# Substitutions in a minibinder and their contacts with its target

The target is the NADH:ubiquinone oxidoreductase intermediate-associated protein 30 domain-containing protein from Pseudoalteromonas.

Target sequence: MTKQQRSLCSALLLAAAPSYGIDLAKLEWSVVNDTVMGGRSGSTIRLVDNIVTFSGELTLANNGGFASVRAPYSMSNSAPNKLYLSVMGDGKLYQLRLRVDQYLDGPAFVYQFQTKANQQQTFTLSPHDFSLQYRGRMIESRYQLQFSDVRALGFLISAKQAGEFKLAIHELLMMNAT

Starting binder sequence: DDILQYLYALQFDENGNLLSVEEALKEFRKHKRTFRKLLGIKIAEKSDEEIKKILSFVKKYIESQ

Predicted starting complex, target first:
Amino acid sequence: MTKQQRSLCSALLLAAAPSYGIDLAKLEWSVVNDTVMGGRSGSTIRLVDNIVTFSGELTLANNGGFASVRAPYSMSNSAPNKLYLSVMGDGKLYQLRLRVDQYLDGPAFVYQFQTKANQQQTFTLSPHDFSLQYRGRMIESRYQLQFSDVRALGFLISAKQAGEFKLAIHELLMMNAT
Amino acid sequence: DDILQYLYALQFDENGNLLSVEEALKEFRKHKRTFRKLLGIKIAEKSDEEIKKILSFVKKYIESQ
Repeated sequence: MTKQQRSLCSALLLAAAPSYGIDLAKLEWSVVNDTVMGGRSGSTIRLVDNIVTFSGELTLANNGGFASVRAPYSMSNSAPNKLYLSVMGDGKLYQLRLRVDQYLDGPAFVYQFQTKANQQQTFTLSPHDFSLQYRGRMIESRYQLQFSDVRALGFLISAKQAGEFKLAIHELLMMNAT
Repeated sequence: DDILQYLYALQFDENGNLLSVEEALKEFRKHKRTFRKLLGIKIAEKSDEEIKKILSFVKKYIESQ
């Protein structure tokens, strides 16, 4: 193979690296806000201009302060080692949450990410970027997260960020990178 | 240790409000299989009564802070 053919083959192999986009619009989303505890925050997840968008209003009333959306989704068939999250946020801090069972109210593996208003951002995530949390507290665990164990995913806003919020979720891709 | 951190966190709802021991025990039972996977077999070997005693002890510690 010539140097040009070898370079083209290398570029094609990189461009063809296996990836799989999660069809977020087809997931069975549950809205779970602090109203389950007497809070008054509201949220929704829906298509806005063909982009799955998590939005609403966070309030601190009645010891509230979180809004979340959660959906069953199994990663067992994809066995990814990387996730790519592409978003456009409003400058607020959000969480991507992964669960290793189908219960939507138990412990979750959390990646917290800072958005920059009106700026599209991509986050490349490995299992070690996630921290196990339950009820807002970090828990140390000897379990090593594997994305193939994931059975539910979600997004959350909290951290006393009262007011209107909007997170456009452009992509969530599962990949096997070498 | 992982078990104590879990049982400590179990005392609180998602907003940080302190639960009753009965509410915390109910949450423990609901997620017991998942926490066996995450925290290991030692938590699964404890009886509900043992867990309730530990939850009560941890709650008293929290309230003394």

All structures, and all verdicts on binding, are computed rather than measured.

## 1. Mutant K37R

Problem: With K37R in the binder's second helix, is predicted binding tightened or loosened?

Solution: Seemingly neither. Lys37 rests against target Tyr143, whereas Arg37 lies against target Val100 and hydrogen-bonds to its backbone. Binder Asp2 also gains a salt bridge to target Arg142. The substitution keeps the charge and appears to trade comparable contacts. The starting design remains the parent sequence, the best so far and the basis of the next mutant.

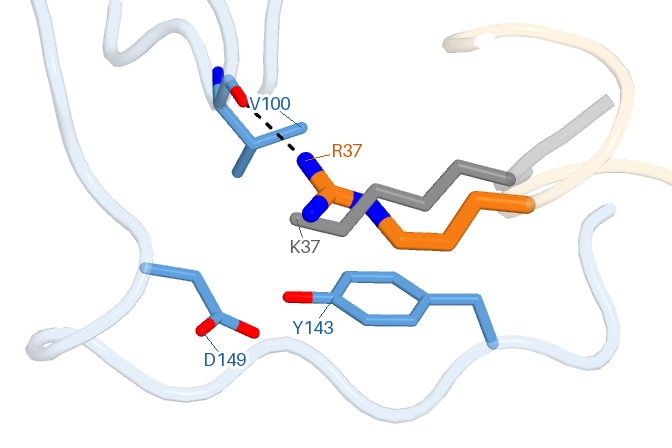
K37R beside target Val100, Tyr143 and Asp149, with the old side chain gray, the new one orange and target residues blue. In every panel, a dashed line is a polar contact in that particular model; only those that persist from model to model count as bonds in the text.

## 2. Mutant L39Y

Problem: If the parent sequence acquires L39Y, which way does predicted binding move?

Solution: Upward, most likely. In helix 2, Leu39 only grazes target Ile139 and Glu140. Tyr39 settles against target Glu140 and Ser141 and hydrogen-bonds to the Glu140 backbone. A longer side chain with a polar tip plausibly suits this loop. L39Y is carried forward.

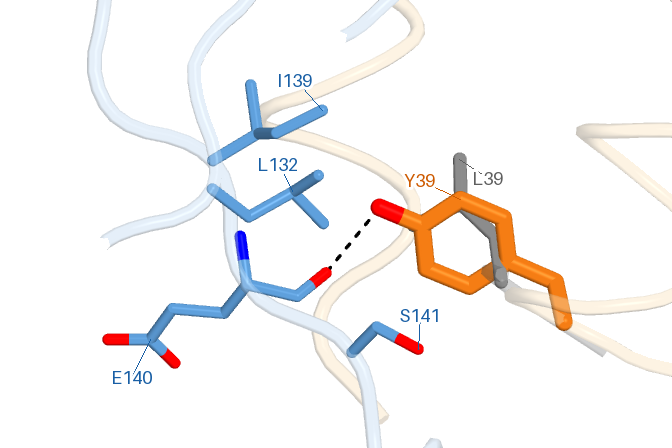
L39Y with target Leu132, Ile139, Glu140 and Ser141.

## 3. Mutant L38V

Problem: After the L38V substitution, does modelled binding go down?

Solution: Yes, it does. Leu38, in helix 2, nestles among target Pro107, Phe109, Leu132, Ser141 and Tyr143, and its backbone hydrogen-bonds to Ser141. The mutant cannot be placed reliably, so its contacts are unknown, but valine may be too short for this largely hydrophobic pocket. Leu38 stays.

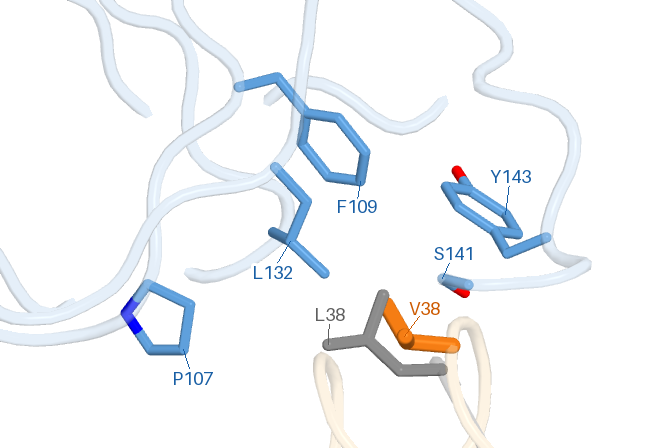
L38V with target Pro107, Phe109, Leu132, Ser141 and Tyr143.

## 4. Mutant L10M

Problem: Is L10M expected to tighten or loosen binding?

Solution: To loosen it, by the look of it. Leu10, in helix 1, leans on target Tyr134. Flexible methionine may fit that ring less well than branched leucine, though the mutant's placement is too uncertain to confirm this. Leu10 is retained.

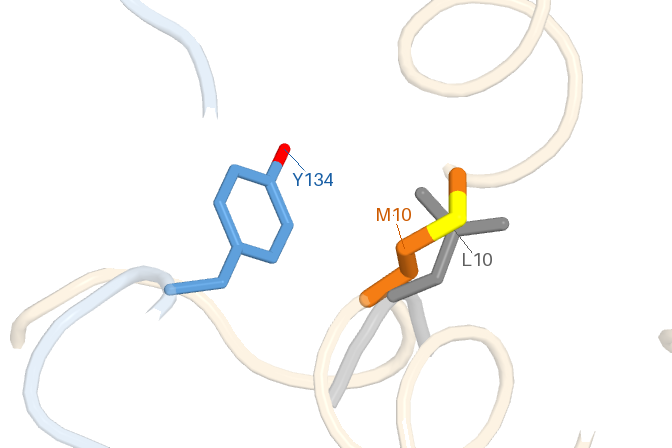
L10M beside target Tyr134.

## 5. Mutant D1N

Problem: Suppose the parent sequence takes on D1N. Where does computed binding go?

Solution: Probably nowhere. At the binder's N-terminus, Asp1 merely brushes target Arg142, and Asn1 finds no lasting partner, so this charge seems dispensable. Binder Arg33 gains a hydrogen bond to the target's Val100 backbone without evident benefit. The parent sequence is unchanged.

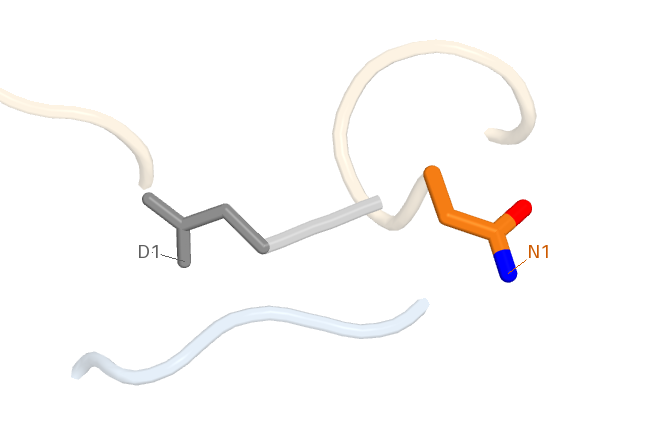
D1N, with the old binder superimposed on the new pose and no target residue near enough to draw.

## 6. Mutant K37W

Problem: Does predicted binding fall after K37W?

Solution: Yes, it falls. In the current parent sequence, Lys37 lies against target Val100, Tyr143 and Asp149, forming a salt bridge with the aspartate. No dependable arrangement emerges for Trp37. It cannot keep that bridge, and its rigid rings may be too bulky here. The substitution is dropped.

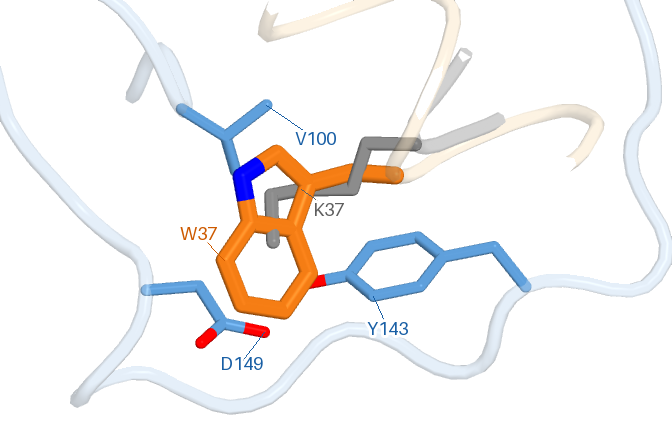
K37W with target Val100, Tyr143 and Asp149.

## 7. Mutant K37I

Problem: With K37I, is modelled binding tighter or looser?

Solution: Much tighter, it appears. Ile37 keeps lysine's contacts with target Val100, Tyr143 and Asp149 while giving up the salt bridge. Nearby, binder Arg33 gains a hydrogen bond to the target's Val100 backbone and contact with target Arg151. The site seems to prefer a compact hydrophobic group to a charge, which suggests that tryptophan's difficulty is size or shape. K37I joins the parent sequence.

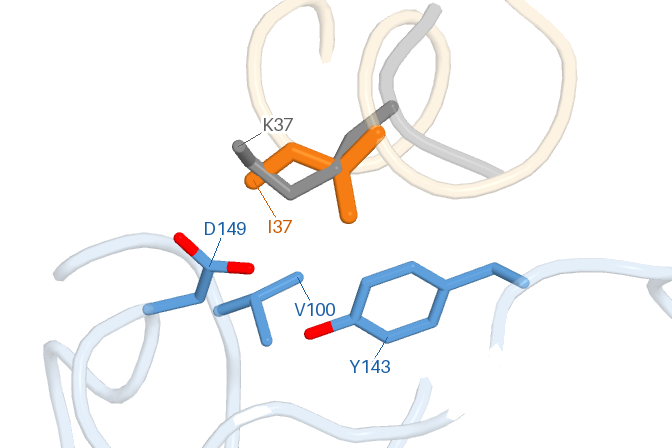
K37I with target Val100, Tyr143 and Asp149.

## 8. Mutant R33Y

Problem: If R33Y is added, in which direction is binding expected to move?

Solution: Sharply downward, most likely. Arg33, in helix 2, hydrogen-bonds to the target's Val100 backbone and lies along target Asp101 and Arg151. Tyr33 only skims Asp101. Binder Lys30 and His31 also lose contact with target Tyr103, and His31 loses its hydrogen bond to Asp101. These losses apparently outweigh both new contacts elsewhere and relief from the like charge of Arg151. Arg33 stays.

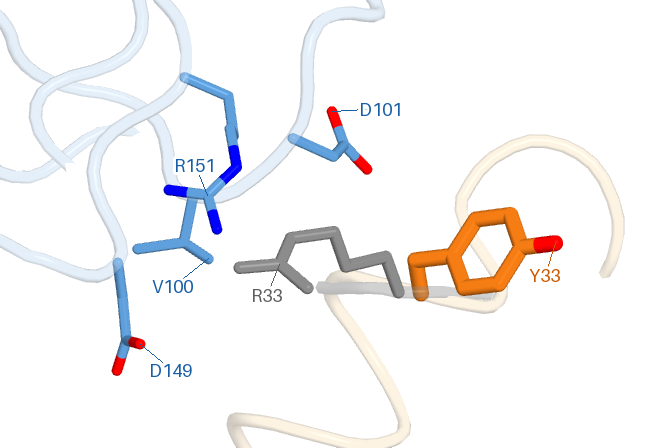
R33Y with target Val100, Asp101, Asp149 and Arg151.

## 9. Mutant Y39A

Problem: After Y39A, does computed binding decline?

Solution: Yes, steeply. Ala39 loses tyrosine's hydrogen bond to the target's Glu140 backbone and its contact with target Ser141. Among other shifts, the backbone of binder Leu38 loses its hydrogen bond to Ser141, suggesting that tyrosine also steadies its neighbor against the loop. Tyr39 is kept.

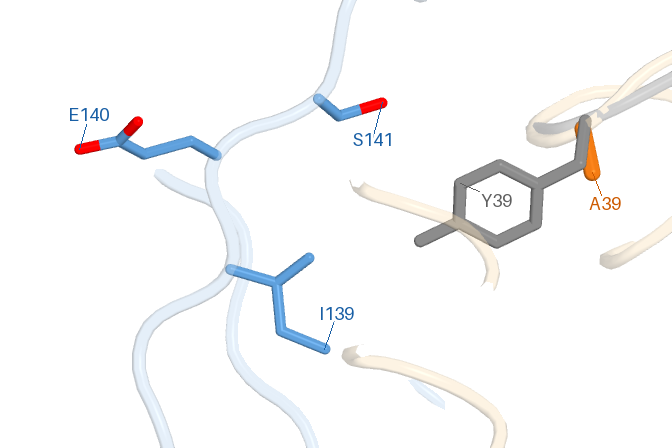
Y39A with target Ile139, Glu140 and Ser141.

## 10. Mutant D2G+Y8I

Problem: With D2G+Y8I, is predicted binding tightened or loosened?

Solution: Tightened, by the look of it. Asp2, in the opening loop, meets target Glu140, and Tyr8, in helix 1, meets target Arg137. Their replacements hardly reach those partners, but binder Gln5 gains contact with Glu140 and binder Phe12 with Arg137. Removing an acid beside Glu140 may help, although neither substitution is tested alone, so neither can take the credit. Both are carried forward.

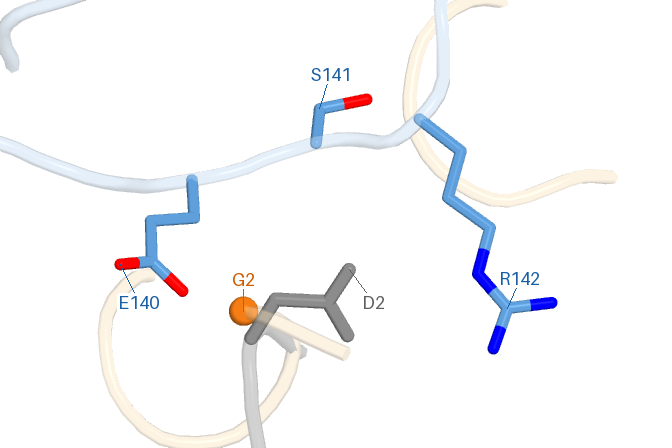
D2G with target Glu140, Ser141 and Arg142.

## 11. Mutant E14K

Problem: Were the parent sequence to acquire E14K, which way would modelled binding move?

Solution: Far downward, most likely. Glu14, in the loop between helices 1 and 2, lightly touches target Val36, Met37, Asp105 and Arg135. Lys14 forms a salt bridge with Asp105, but binder Gln5 loses contacts with target Ile139 and Glu140, and binder Leu10 with target Tyr134. The new pairing may draw helix 1 out of place. Glu14 remains.

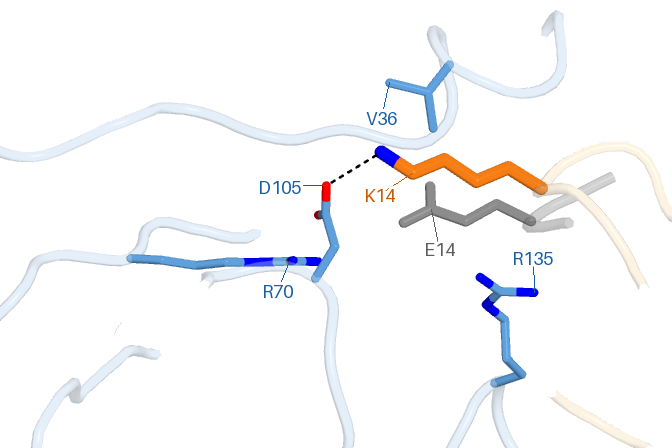
E14K with target Val36, Arg70, Asp105 and Arg135.

## 12. Mutant D13E

Problem: Is binding expected to drop after D13E?

Solution: No, it stays about level. The binder's loop residue Asp13 scarcely reaches target Arg135, and Glu13 makes no persistent contact. Lengthening a peripheral acid seems to matter little. The parent sequence stands.

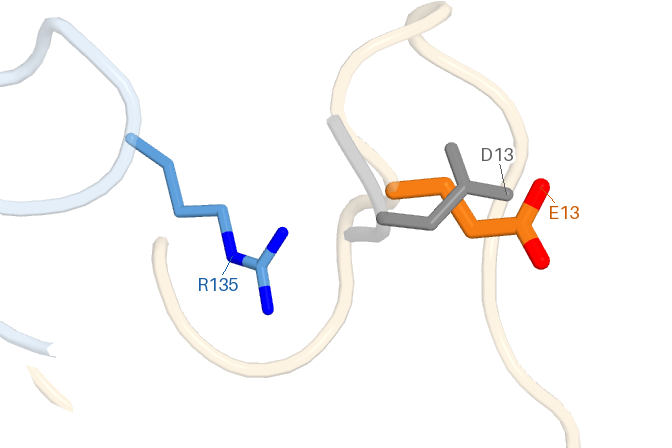
D13E beside target Arg135.

## 13. Mutant I37R

Problem: Does I37R tighten or loosen computed binding?

Solution: It appears to loosen it greatly. Like isoleucine, Arg37 contacts target Val100, Tyr143 and Asp149, and it adds a salt bridge to Asp149. However, binder His31 and Arg33 lose their respective hydrogen bonds to target Asp101 and Val100, and binder Leu38 parts from target Phe109. Accommodating the long, charged side chain probably disturbs the fit of helix 2. Ile37 is retained.

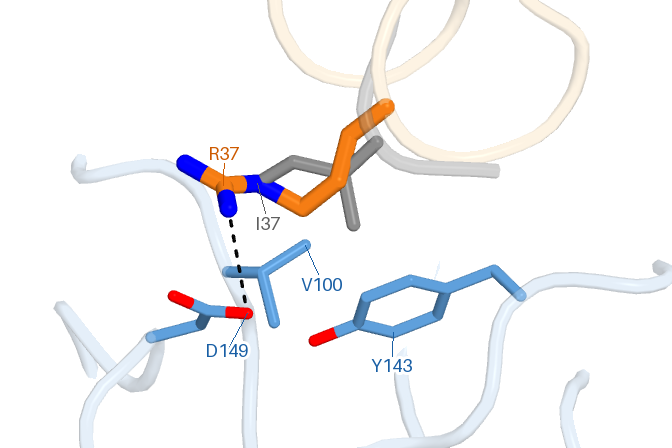
I37R with target Val100, Tyr143 and Asp149.

## 14. Mutant F12L+I37L

Problem: If the parent sequence acquires F12L+I37L, where does predicted binding go?

Solution: It probably stays flat. Leu37 preserves isoleucine's contacts with target Val100, Tyr143 and Asp149. In the binder's loop, Leu12 keeps the backbone hydrogen bond to target Arg135 but loses phenylalanine's contact with target Arg137. The backbone of binder Leu10 gains a hydrogen bond to Arg135, while binder Gln5 leaves target Ile139. The substitutions may each be neutral or may offset each other. Neither is adopted.

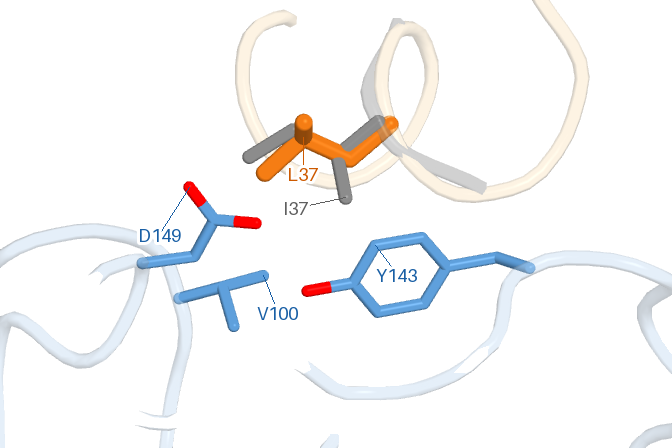
I37L with target Val100, Tyr143 and Asp149.

## 15. Mutant L38M

Problem: After L38M, does modelled binding go down?

Solution: Yes, it goes down. Met38 still reaches target Phe109, Leu132 and Tyr143 and keeps the backbone hydrogen bond to target Ser141, though it no longer sits snugly against that serine. So small a difference hardly explains the result; methionine's flexibility may carry a cost. Leu38 stays.

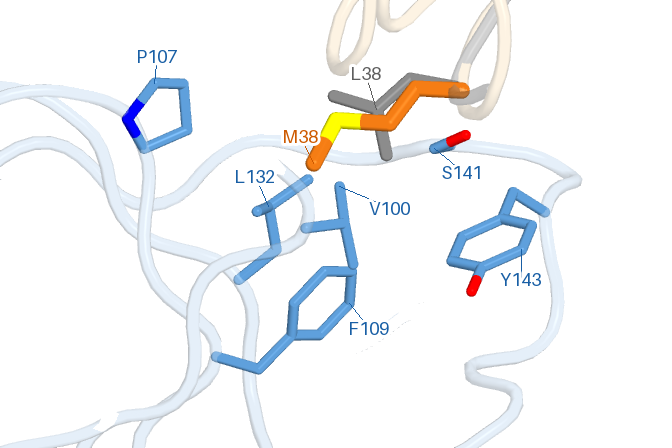
L38M with target Val100, Pro107, Phe109, Leu132, Ser141 and Tyr143.

## What this target wants from a binder

The best design carries D2G+Y8I+K37I+L39Y. It is predicted to bind far better than the start, with a confidently modelled interface.

Final sequence: DGILQYLIALQFDENGNLLSVEEALKEFRKHKRTFRILYGIKIAEKSDEEIKKILSFVKKYIESQ

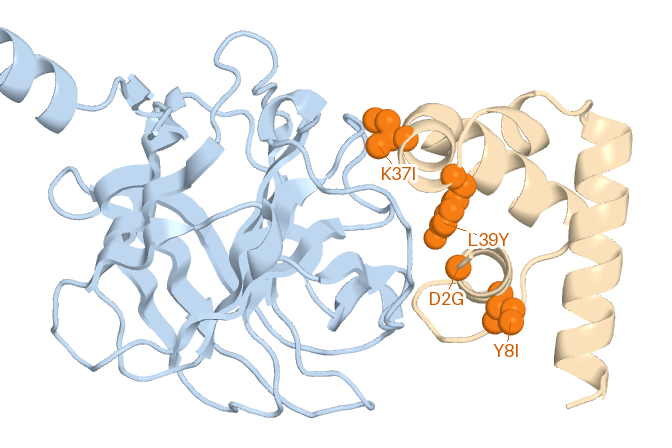
The final complex, with the target pale blue, the binder pale orange and side chains that differ from the start as orange spheres.

The predictions favor a closely fitted helix 2. They prefer leucine at binder position 38, against target Phe109, Leu132 and Tyr143, and a compact hydrophobic residue at 37, isoleucine or possibly leucine. On either side, binder Arg33 and Tyr39 hydrogen-bond to the target backbone at Val100 and Glu140. Binder Glu27, Lys30, His31 and Thr34 add polar contacts among target Asp101, Asp105 and Arg135, although alternatives there are untested.

Helix 1 covers target Tyr134, Arg137, Ile139 and Glu140 through binder Gln5, Tyr6, Ala9 and Leu10, while D2G+Y8I is favored as a pair.

In the binder, the predictions argue against valine at 38, methionine at 10 or 38, tryptophan or a positive charge at 37, tyrosine at 33, alanine at 39 and lysine at 14. They favor preserving the surrounding fit over adding a salt bridge that disturbs it.